Designing an antibody against a Myxococcota acyl carrier protein

A conserved serine at the start of a helix is the hallmark of an acyl carrier protein, the place where its phosphopantetheine arm attaches. The target here is an acyl carrier protein from Myxococcota, and the binder is an antibody Fv that sits over this serine and its neighbors. All structures are computed, and the effects on binding are estimates drawn from them that no experiment has tested.

Target sequence: MNREQIYNDVRTMMTETFELEPERVTLEARLYEDLELDSIDALDMVVKLQELIHRRVEERELRALRTVSDVVEMVAGTFARPAE

Starting antibody: VH: QVQLPESGPRLVKPSETLSLTCSVSGESISASDYLWTWIRQHPGKGLEWIGNILYVGLAFYSPSLKTRLTISIDTSKNQFYLRLNSATAADTAVYYCARAHITYLPGGPRRIAMDVWGQGTTVTVSS VL: DIVMTQSPLSLPVTPGEPASISCRSSQSLLSRNGQNRLDWYLQKPGQSPQLLIYLGSLLASGVPDRFSGSGSGTYFTLKISRVEAEDVGVYYCMQHRGTHYTFGQGTKVEIK

Folding the sequences together gives this model.
Amino acid sequence: MNREQIYNDVRTMMTETFELEPERVTLEARLYEDLELDSIDALDMVVKLQELIHRRVEERELRALRTVSDVVEMVAGTFARPAE
Amino acid sequence: QVQLPESGPRLVKPSETLSLTCSVSGESISASDYLWTWIRQHPGKGLEWIGNILYVGLAFYSPSLKTRLTISIDTSKNQFYLRLNSATAADTAVYYCARAHITYLPGGPRRIAMDVWGQGTTVTVSS
Amino acid sequence: DIVMTQSPLSLPVTPGEPASISCRSSQSLLSRNGQNRLDWYLQKPGQSPQLLIYLGSLLASGVPDRFSGSGSGTYFTLKISRVEAEDVGVYYCMQHRGTHYTFGQGTKVEIK
Repeated sequence: MNREQIYNDVRTMMTETFELEPERVTLEARLYEDLELDSIDALDMVVKLQELIHRRVEERELRALRTVSDVVEMVAGTFARPAE
Repeated sequence: QVQLPESGPRLVKPSETLSLTCSVSGESISASDYLWTWIRQHPGKGLEWIGNILYVGLAFYSPSLKTRLTISIDTSKNQFYLRLNSATAADTAVYYCARAHITYLPGGPRRIAMDVWGQGTTVTVSS
Repeated sequence: DIVMTQSPLSLPVTPGEPASISCRSSQSLLSRNGQNRLDWYLQKPGQSPQLLIYLGSLLASGVPDRFSGSGSGTYFTLKISRVEAEDVGVYYCMQHRGTHYTFGQGTKVEIK
């Protein structure tokens, strides 16, 4: 999968989950400062991300998420991992 | 009934780590509707939010403390923890744990509020 | 970070009379969903804090209806229609607009 496809999927998930205008969900958008996600939204985002990637998200991955681009890179890393 | 007793050393030496435990009883710490919260109160002063943690391990920290602060959770022990490195006298306070309850009402307001508090534990940072 | 400023810091009251406390924030506390992310807590002498009002105006369970909250955006008010002796203590507003929470300085309510 390429990053453009992943970005489109992430943007769709975020606009549907948080009722955000799609044009606000840019790669540079900061999750909490720009998209105004609060602590409750953070929990909902974890659940939706796990559904998207079909695995649990580890705590260290969650701590690294600051922008939409960070979410895209985390998803991209999941699909690039060697098969077990 | 839900209770949140705080425990840990009451005296901490400067430069050492302040470590506290909040033991949750009467419910599971892993319920998805809660944020597990640390708050402190300096002598004769007001309340200060330290940080909170989701049961999945994601924590949010006060910017003034975050370089020294770790909040962690152990769902198997039904406990969450506070570690504050490099303690100074300015860290002397009563420390509270609290449950922030997330409520979703159909068609209504989404709420988060600290509805259960521990009794507090006094920590003194002194030589 | 959002700064919360309470006024007054000390409020001597006479039982049976009304009381009012204000809380101002450095940024709007209105969420994207139209909710004011502002709660009020009371810490009675020698006790842990307790929730009084959430989302600016909604009473917590068990709180008498002589307490009310109002305001929106950056300015909020807690009112006690008739103060009782049991209402003494320190009142705190707290914002939870984002992921970092902030308390006001507190307002000490005491009997004259």

Antibody residues are marked heavy or light and numbered sequentially along each chain, without a standard antibody scheme. Unmarked residues belong to the target, whose conserved serine is S39. At the start, heavy CDR-H2 lies against Y32, S39, A42, L43 and L62, heavy CDR-H3 covers I40, and arginines from both chains pair with D38 and D41. Each mutant is made from the best design so far and compared with it.

What does light N33->K, in CDR-L1, do to binding?

Prediction: The change is predicted to improve binding. The asparagine has no steady contact with the target, whereas the longer lysine just reaches E19. Contact is slight in this model, but a positive charge near a glutamate on an acidic protein plausibly helps. Elsewhere, heavy K66 comes close to the like-charged R66. Light K33 is carried forward.

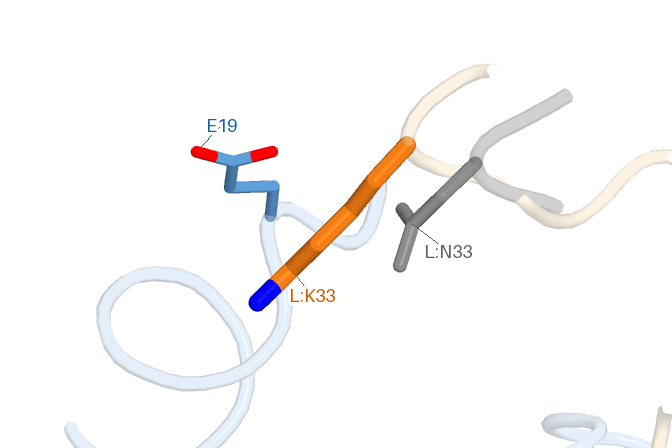
Light N33->K is shown near target E19, with the old side chain in gray, the new one in orange and the target in blue. Only one of the repeated predictions is pictured each time, with dashes for its possible hydrogen bonds; the text follows the consensus of the predictions, so the two can differ.

How does the design fare with heavy L54->F, in CDR-H2?

Prediction: Predicted affinity increases. The leucine rests on A42 and L43. The phenylalanine lies against S39 and L43, while heavy L58 takes up A42 and heavy K66 is no longer near R66. The broad ring probably covers the start of this helix more fully. Heavy F54 joins light K33 in the best design so far.

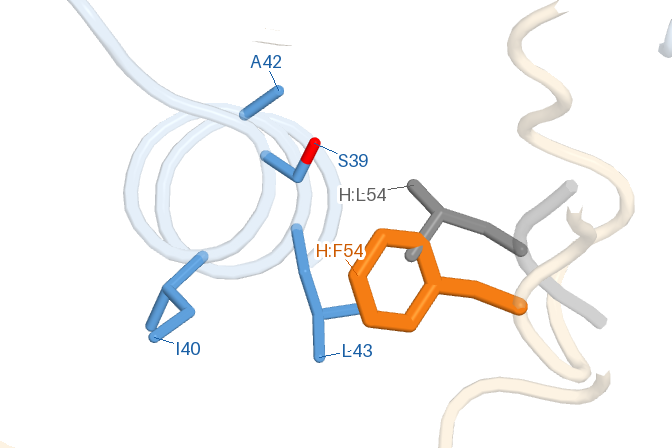
Heavy L54->F is shown with target S39, I40, A42 and L43.

What follows from light G98->S, in CDR-L3?

Prediction: This mutant is predicted to bind far more weakly and is dropped. The glycine's backbone forms a hydrogen bond with S39, which the new serine only grazes. Hydrogen bonds from light Y101 to S39 and from light R32 to the E36 backbone also disappear. The loop may need glycine's small size or backbone freedom to approach S39 closely.

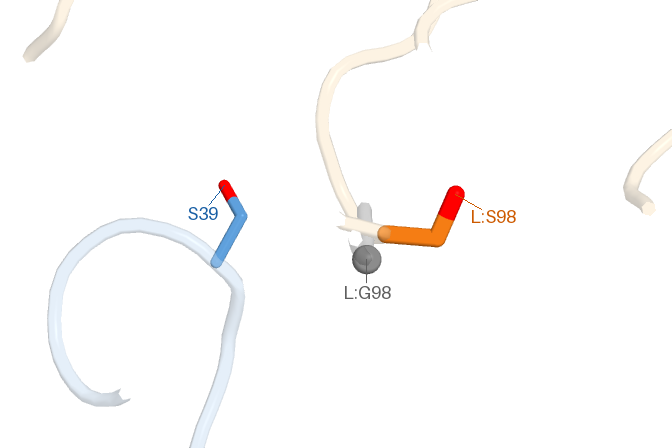
Light G98->S is shown beside target S39, with the old binder laid onto the new pose.

What is the effect of heavy L58->D + light T99->L, in CDR-H2 and CDR-L3?

Prediction: The pair is expected to hurt binding greatly, and neither change is kept. Beforehand, heavy L58 touches A42 and L62, and light T99 sits against Y32 and D38. The mutant cannot be placed reliably on the target, so its contacts are unknown. A charge on a nonpolar patch and a bulkier, oily group beside D38 could both be costly, but their effects cannot be separated.

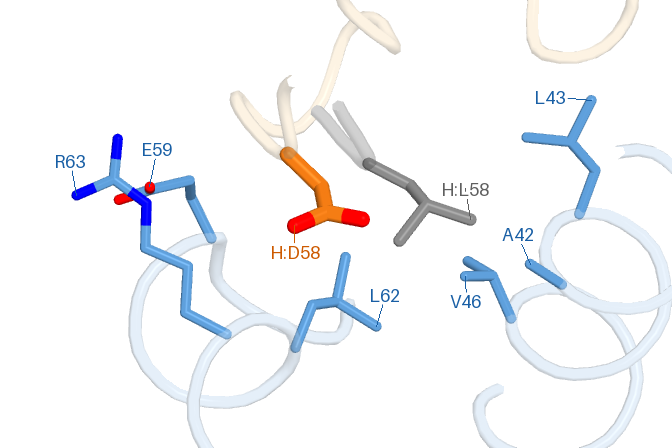
Heavy L58->D is shown with target A42, L43, V46, E59, L62 and R63.

How does binding respond to heavy F54->L + heavy R110->H, in CDR-H2 and CDR-H3?

Prediction: Predicted binding is reduced, and the mutant is set aside. The leucine keeps L43 but gives up S39, which heavy L35 now touches, and heavy L58 leaves A42. The histidine stays against I40 without the arginine's salt bridge, which at this stage is to D44. Undoing the earlier gain at heavy position 54 probably contributes, and leaving D44 unpaired may add to the cost.

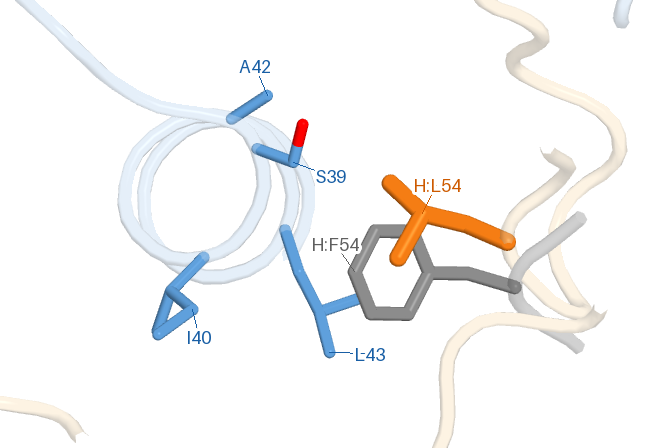
Heavy F54->L is shown with target S39, I40, A42 and L43.

What happens with heavy F60->R, in CDR-H2?

Prediction: Predicted affinity decreases sharply, so the phenylalanine stays. Its ring nestles against Y32, S39 and A42, while the arginine merely brushes the last two. New contacts form with L43, V46 and Q50, but heavy F54 loses S39, heavy L58 loses A42 and heavy I102 loses I40. A flexible, charged side chain seems a poor substitute for a flat ring on this uncharged patch.

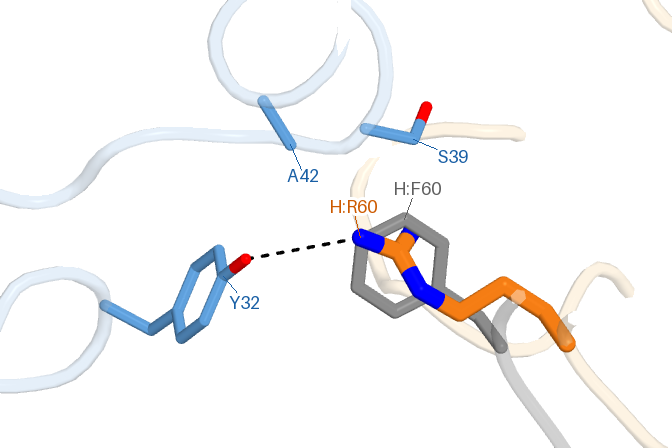
Heavy F60->R is shown with target Y32, S39 and A42.

What comes of light Y101->V, in CDR-L3?

Prediction: The change is predicted to impair binding severely and is discarded. The tyrosine forms a hydrogen bond with S39, whereas the short valine has no hydroxyl and makes no lasting contact. The antibody shifts, picking up contacts with F18, L43 and D44 while heavy CDR-H2 loses some of its packing on Y32, S39 and A42. The bond to S39 may help hold both chains in register.

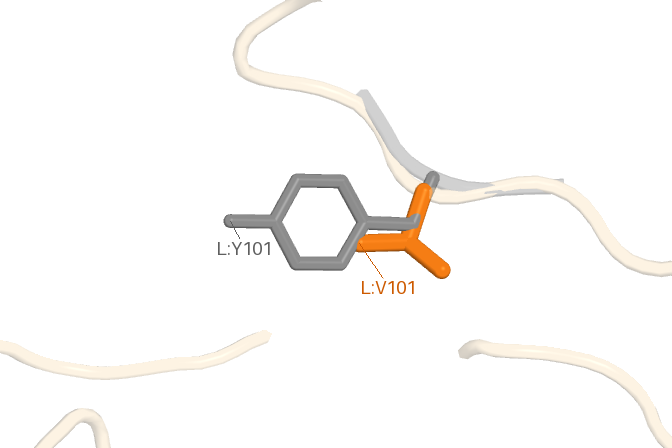
Light Y101->V is shown with the old binder laid onto the new pose and no target residue close enough to draw.

Where does heavy F54->V + heavy R110->I leave the design?

Prediction: Predicted binding is greatly reduced, and the pair is not kept. The valine holds L43 but not S39, and the isoleucine retains neither the arginine's contact with I40 nor its salt bridge to D44. The pose moves, bringing heavy L35 onto S39 and heavy V56 onto L62, while heavy L58 leaves A42 and light Y101 loses its bond to S39. Both branched side chains may be too short for their sites, though neither can be blamed alone.

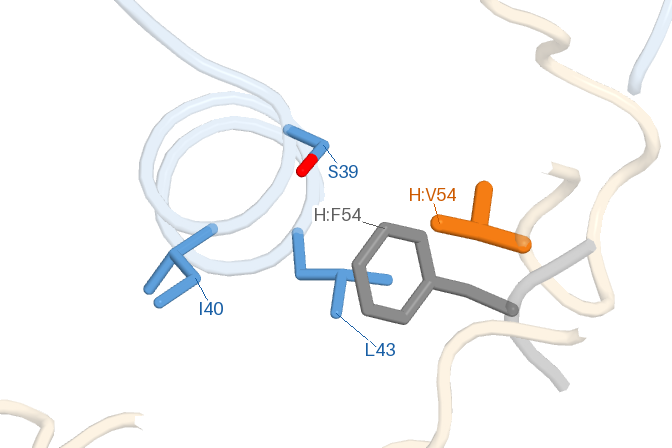
Heavy F54->V is shown with target S39, I40 and L43.

How does heavy V56->E, in CDR-H2, affect binding?

Prediction: The mutant is predicted to bind much more weakly, so the valine remains. Valine touches V46, whereas glutamate lies along target R56 and forms a salt bridge with it. Meanwhile heavy F54 and heavy F60 both lose S39. The new ion pair apparently fails to repay the lost packing along the helix.

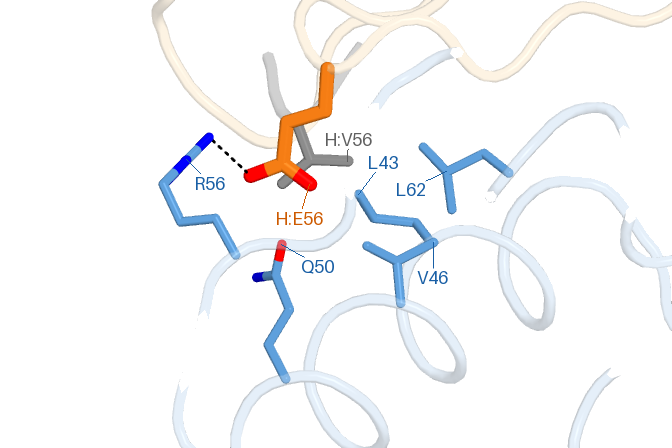
Heavy V56->E is shown with target L43, V46, Q50, R56 and L62.

What does heavy F60->Y do?

Prediction: It is expected to hurt binding badly and is dropped. The tyrosine keeps the phenylalanine's contacts with Y32, S39 and A42 and adds a hydrogen bond to Y32, while light R32 loses its bond to the E36 backbone. These contacts do not readily explain so large a loss. One possibility is that the site accommodates polar groups poorly, which would also fit the arginine mutant.

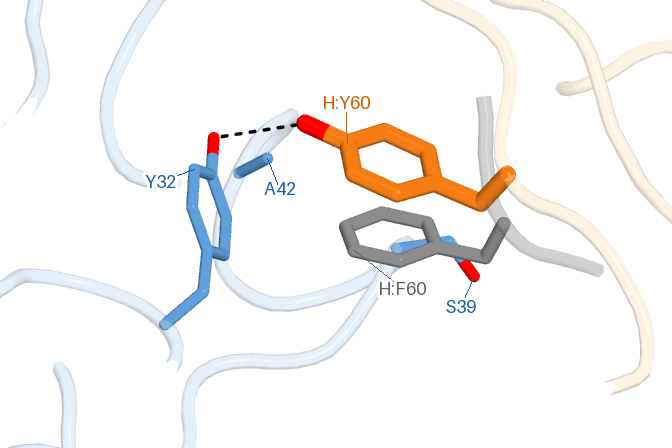
Heavy F60->Y is shown with target Y32, S39 and A42, with the old binder laid onto the new pose.

What results from heavy Y104->R + heavy R110->H, both in CDR-H3?

Prediction: This mutant is predicted to bind more tightly. Heavy Y104 has no stable partner, but heavy R104 forms a salt bridge with D44, taking over from heavy R110. Heavy H110 keeps the contact with I40 and adds a hydrogen bond to D38. The same histidine appears in an earlier mutant with weaker predicted binding, where the D44 bridge and heavy F54 are both missing. Sharing the two aspartates between two residues may be the advantage, although neither change is tested alone. Both are carried forward.

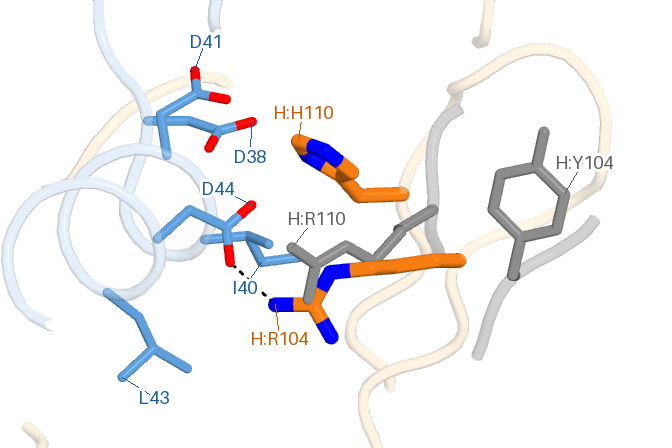
Heavy Y104->R + heavy R110->H is shown with target D38, I40, D41, L43 and D44.

How does heavy G108->P + heavy I112->L, also in CDR-H3, turn out?

Prediction: Predicted binding is essentially unchanged, and the pair is not adopted. Neither glycine nor proline at heavy position 108 engages the target, and the leucine rests on I40 as the isoleucine does. That contact seems to accept either of these similar nonpolar side chains.

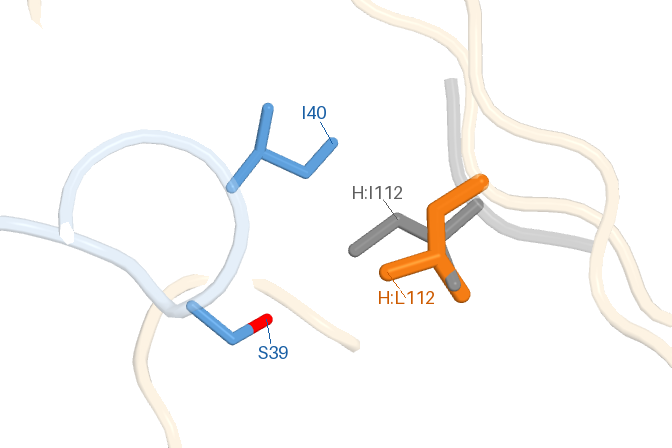
Heavy I112->L is shown with target S39 and I40.

What about heavy G108->P + light L30->V, in CDR-H3 and CDR-L1?

Prediction: Predicted affinity stays about level, so the best design so far stands. Neither position has a steady contact with the target before or after, which probably explains why the changes matter little.

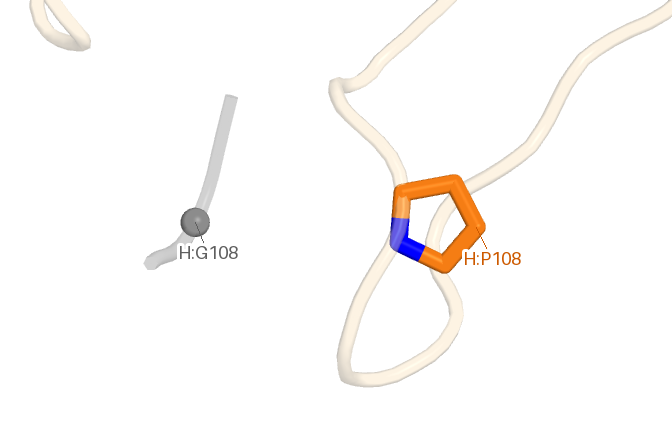
Heavy G108->P is shown with the old binder laid onto the new pose and no target residue near enough to draw.

What is the effect of light H100->L, in CDR-L3?

Prediction: The change is expected neither to help nor to hurt appreciably, and it is left out. Neither histidine nor leucine holds onto the target here. A salt bridge appears between light R97 and E36, without evident net benefit.

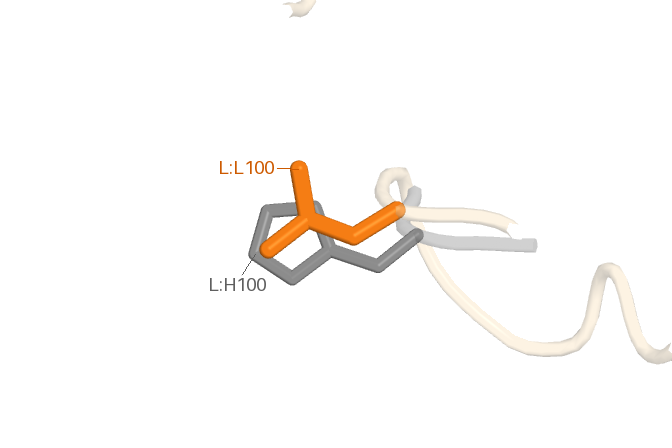
Light H100->L is shown with no target residue close enough to draw.

How does binding respond to light R37->K, in CDR-L1?

Prediction: Predicted binding is about the same, and the arginine is retained. It forms a salt bridge with D38, which the lysine only just reaches. Keeping a positive charge nearby may be enough, particularly as heavy H110 also bonds to D38.

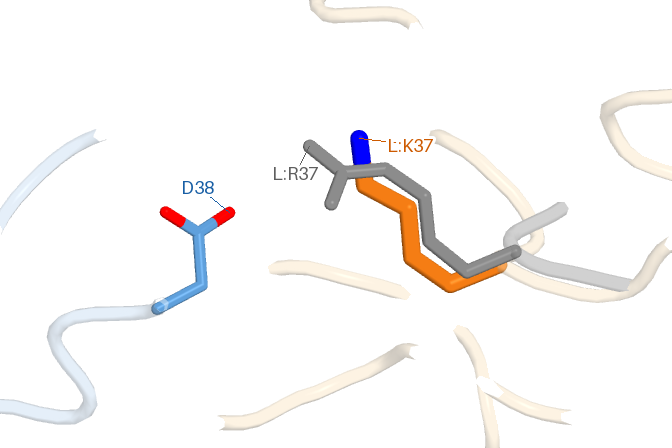
Light R37->K is shown beside target D38.

The best design overall carries light N33->K + heavy L54->F + heavy Y104->R + heavy R110->H, and it is predicted to bind far more tightly than the starting antibody. Its interface is modeled with confidence and includes a salt bridge from light K33 to E19, although heavy K66 again lies near the like-charged R66.

Final antibody: VH: QVQLPESGPRLVKPSETLSLTCSVSGESISASDYLWTWIRQHPGKGLEWIGNIFYVGLAFYSPSLKTRLTISIDTSKNQFYLRLNSATAADTAVYYCARAHITRLPGGPHRIAMDVWGQGTTVTVSS VL: DIVMTQSPLSLPVTPGEPASISCRSSQSLLSRKGQNRLDWYLQKPGQSPQLLIYLGSLLASGVPDRFSGSGSGTYFTLKISRVEAEDVGVYYCMQHRGTHYTFGQGTKVEIK

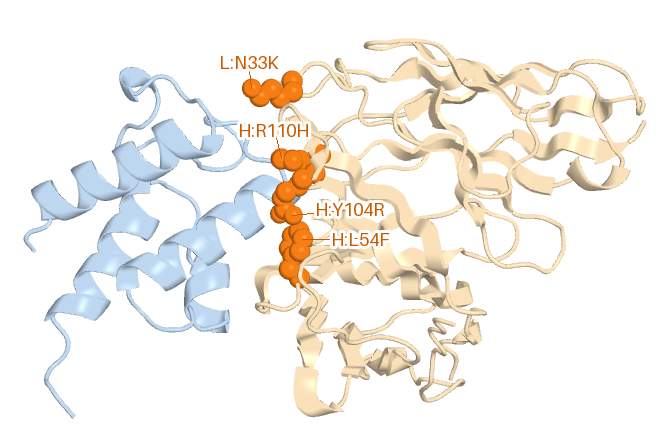
The whole final complex is shown with the target in pale blue, the binder in pale orange and the side chains that differ from the start as orange spheres.

Against this target, the predictions favor a close fit around S39, flanked by nonpolar packing and positive charge. At S39 they favor glycine at light 98 and tyrosine at light 101, both of which form hydrogen bonds with it. Across Y32, A42, L43, V46 and L62, they favor phenylalanines at heavy 54 and 60 with aliphatic side chains at heavy 56 and 58. I40 is covered by heavy I102, heavy H110 and an isoleucine or leucine at heavy 112.

The acidic rim is best met by positive charges and hydrogen bond donors: light K33 for E19, light R32 for D41, heavy R104 for D44, and heavy H110 with arginine or lysine at light 37 for D38. Changes at positions that stay out of contact offer little. The predictions argue against smaller side chains at heavy 54, disturbing light CDR-L3 where it meets S39, and putting charged or polar groups into the nonpolar face of heavy CDR-H2, even where they gain a salt bridge or hydrogen bond.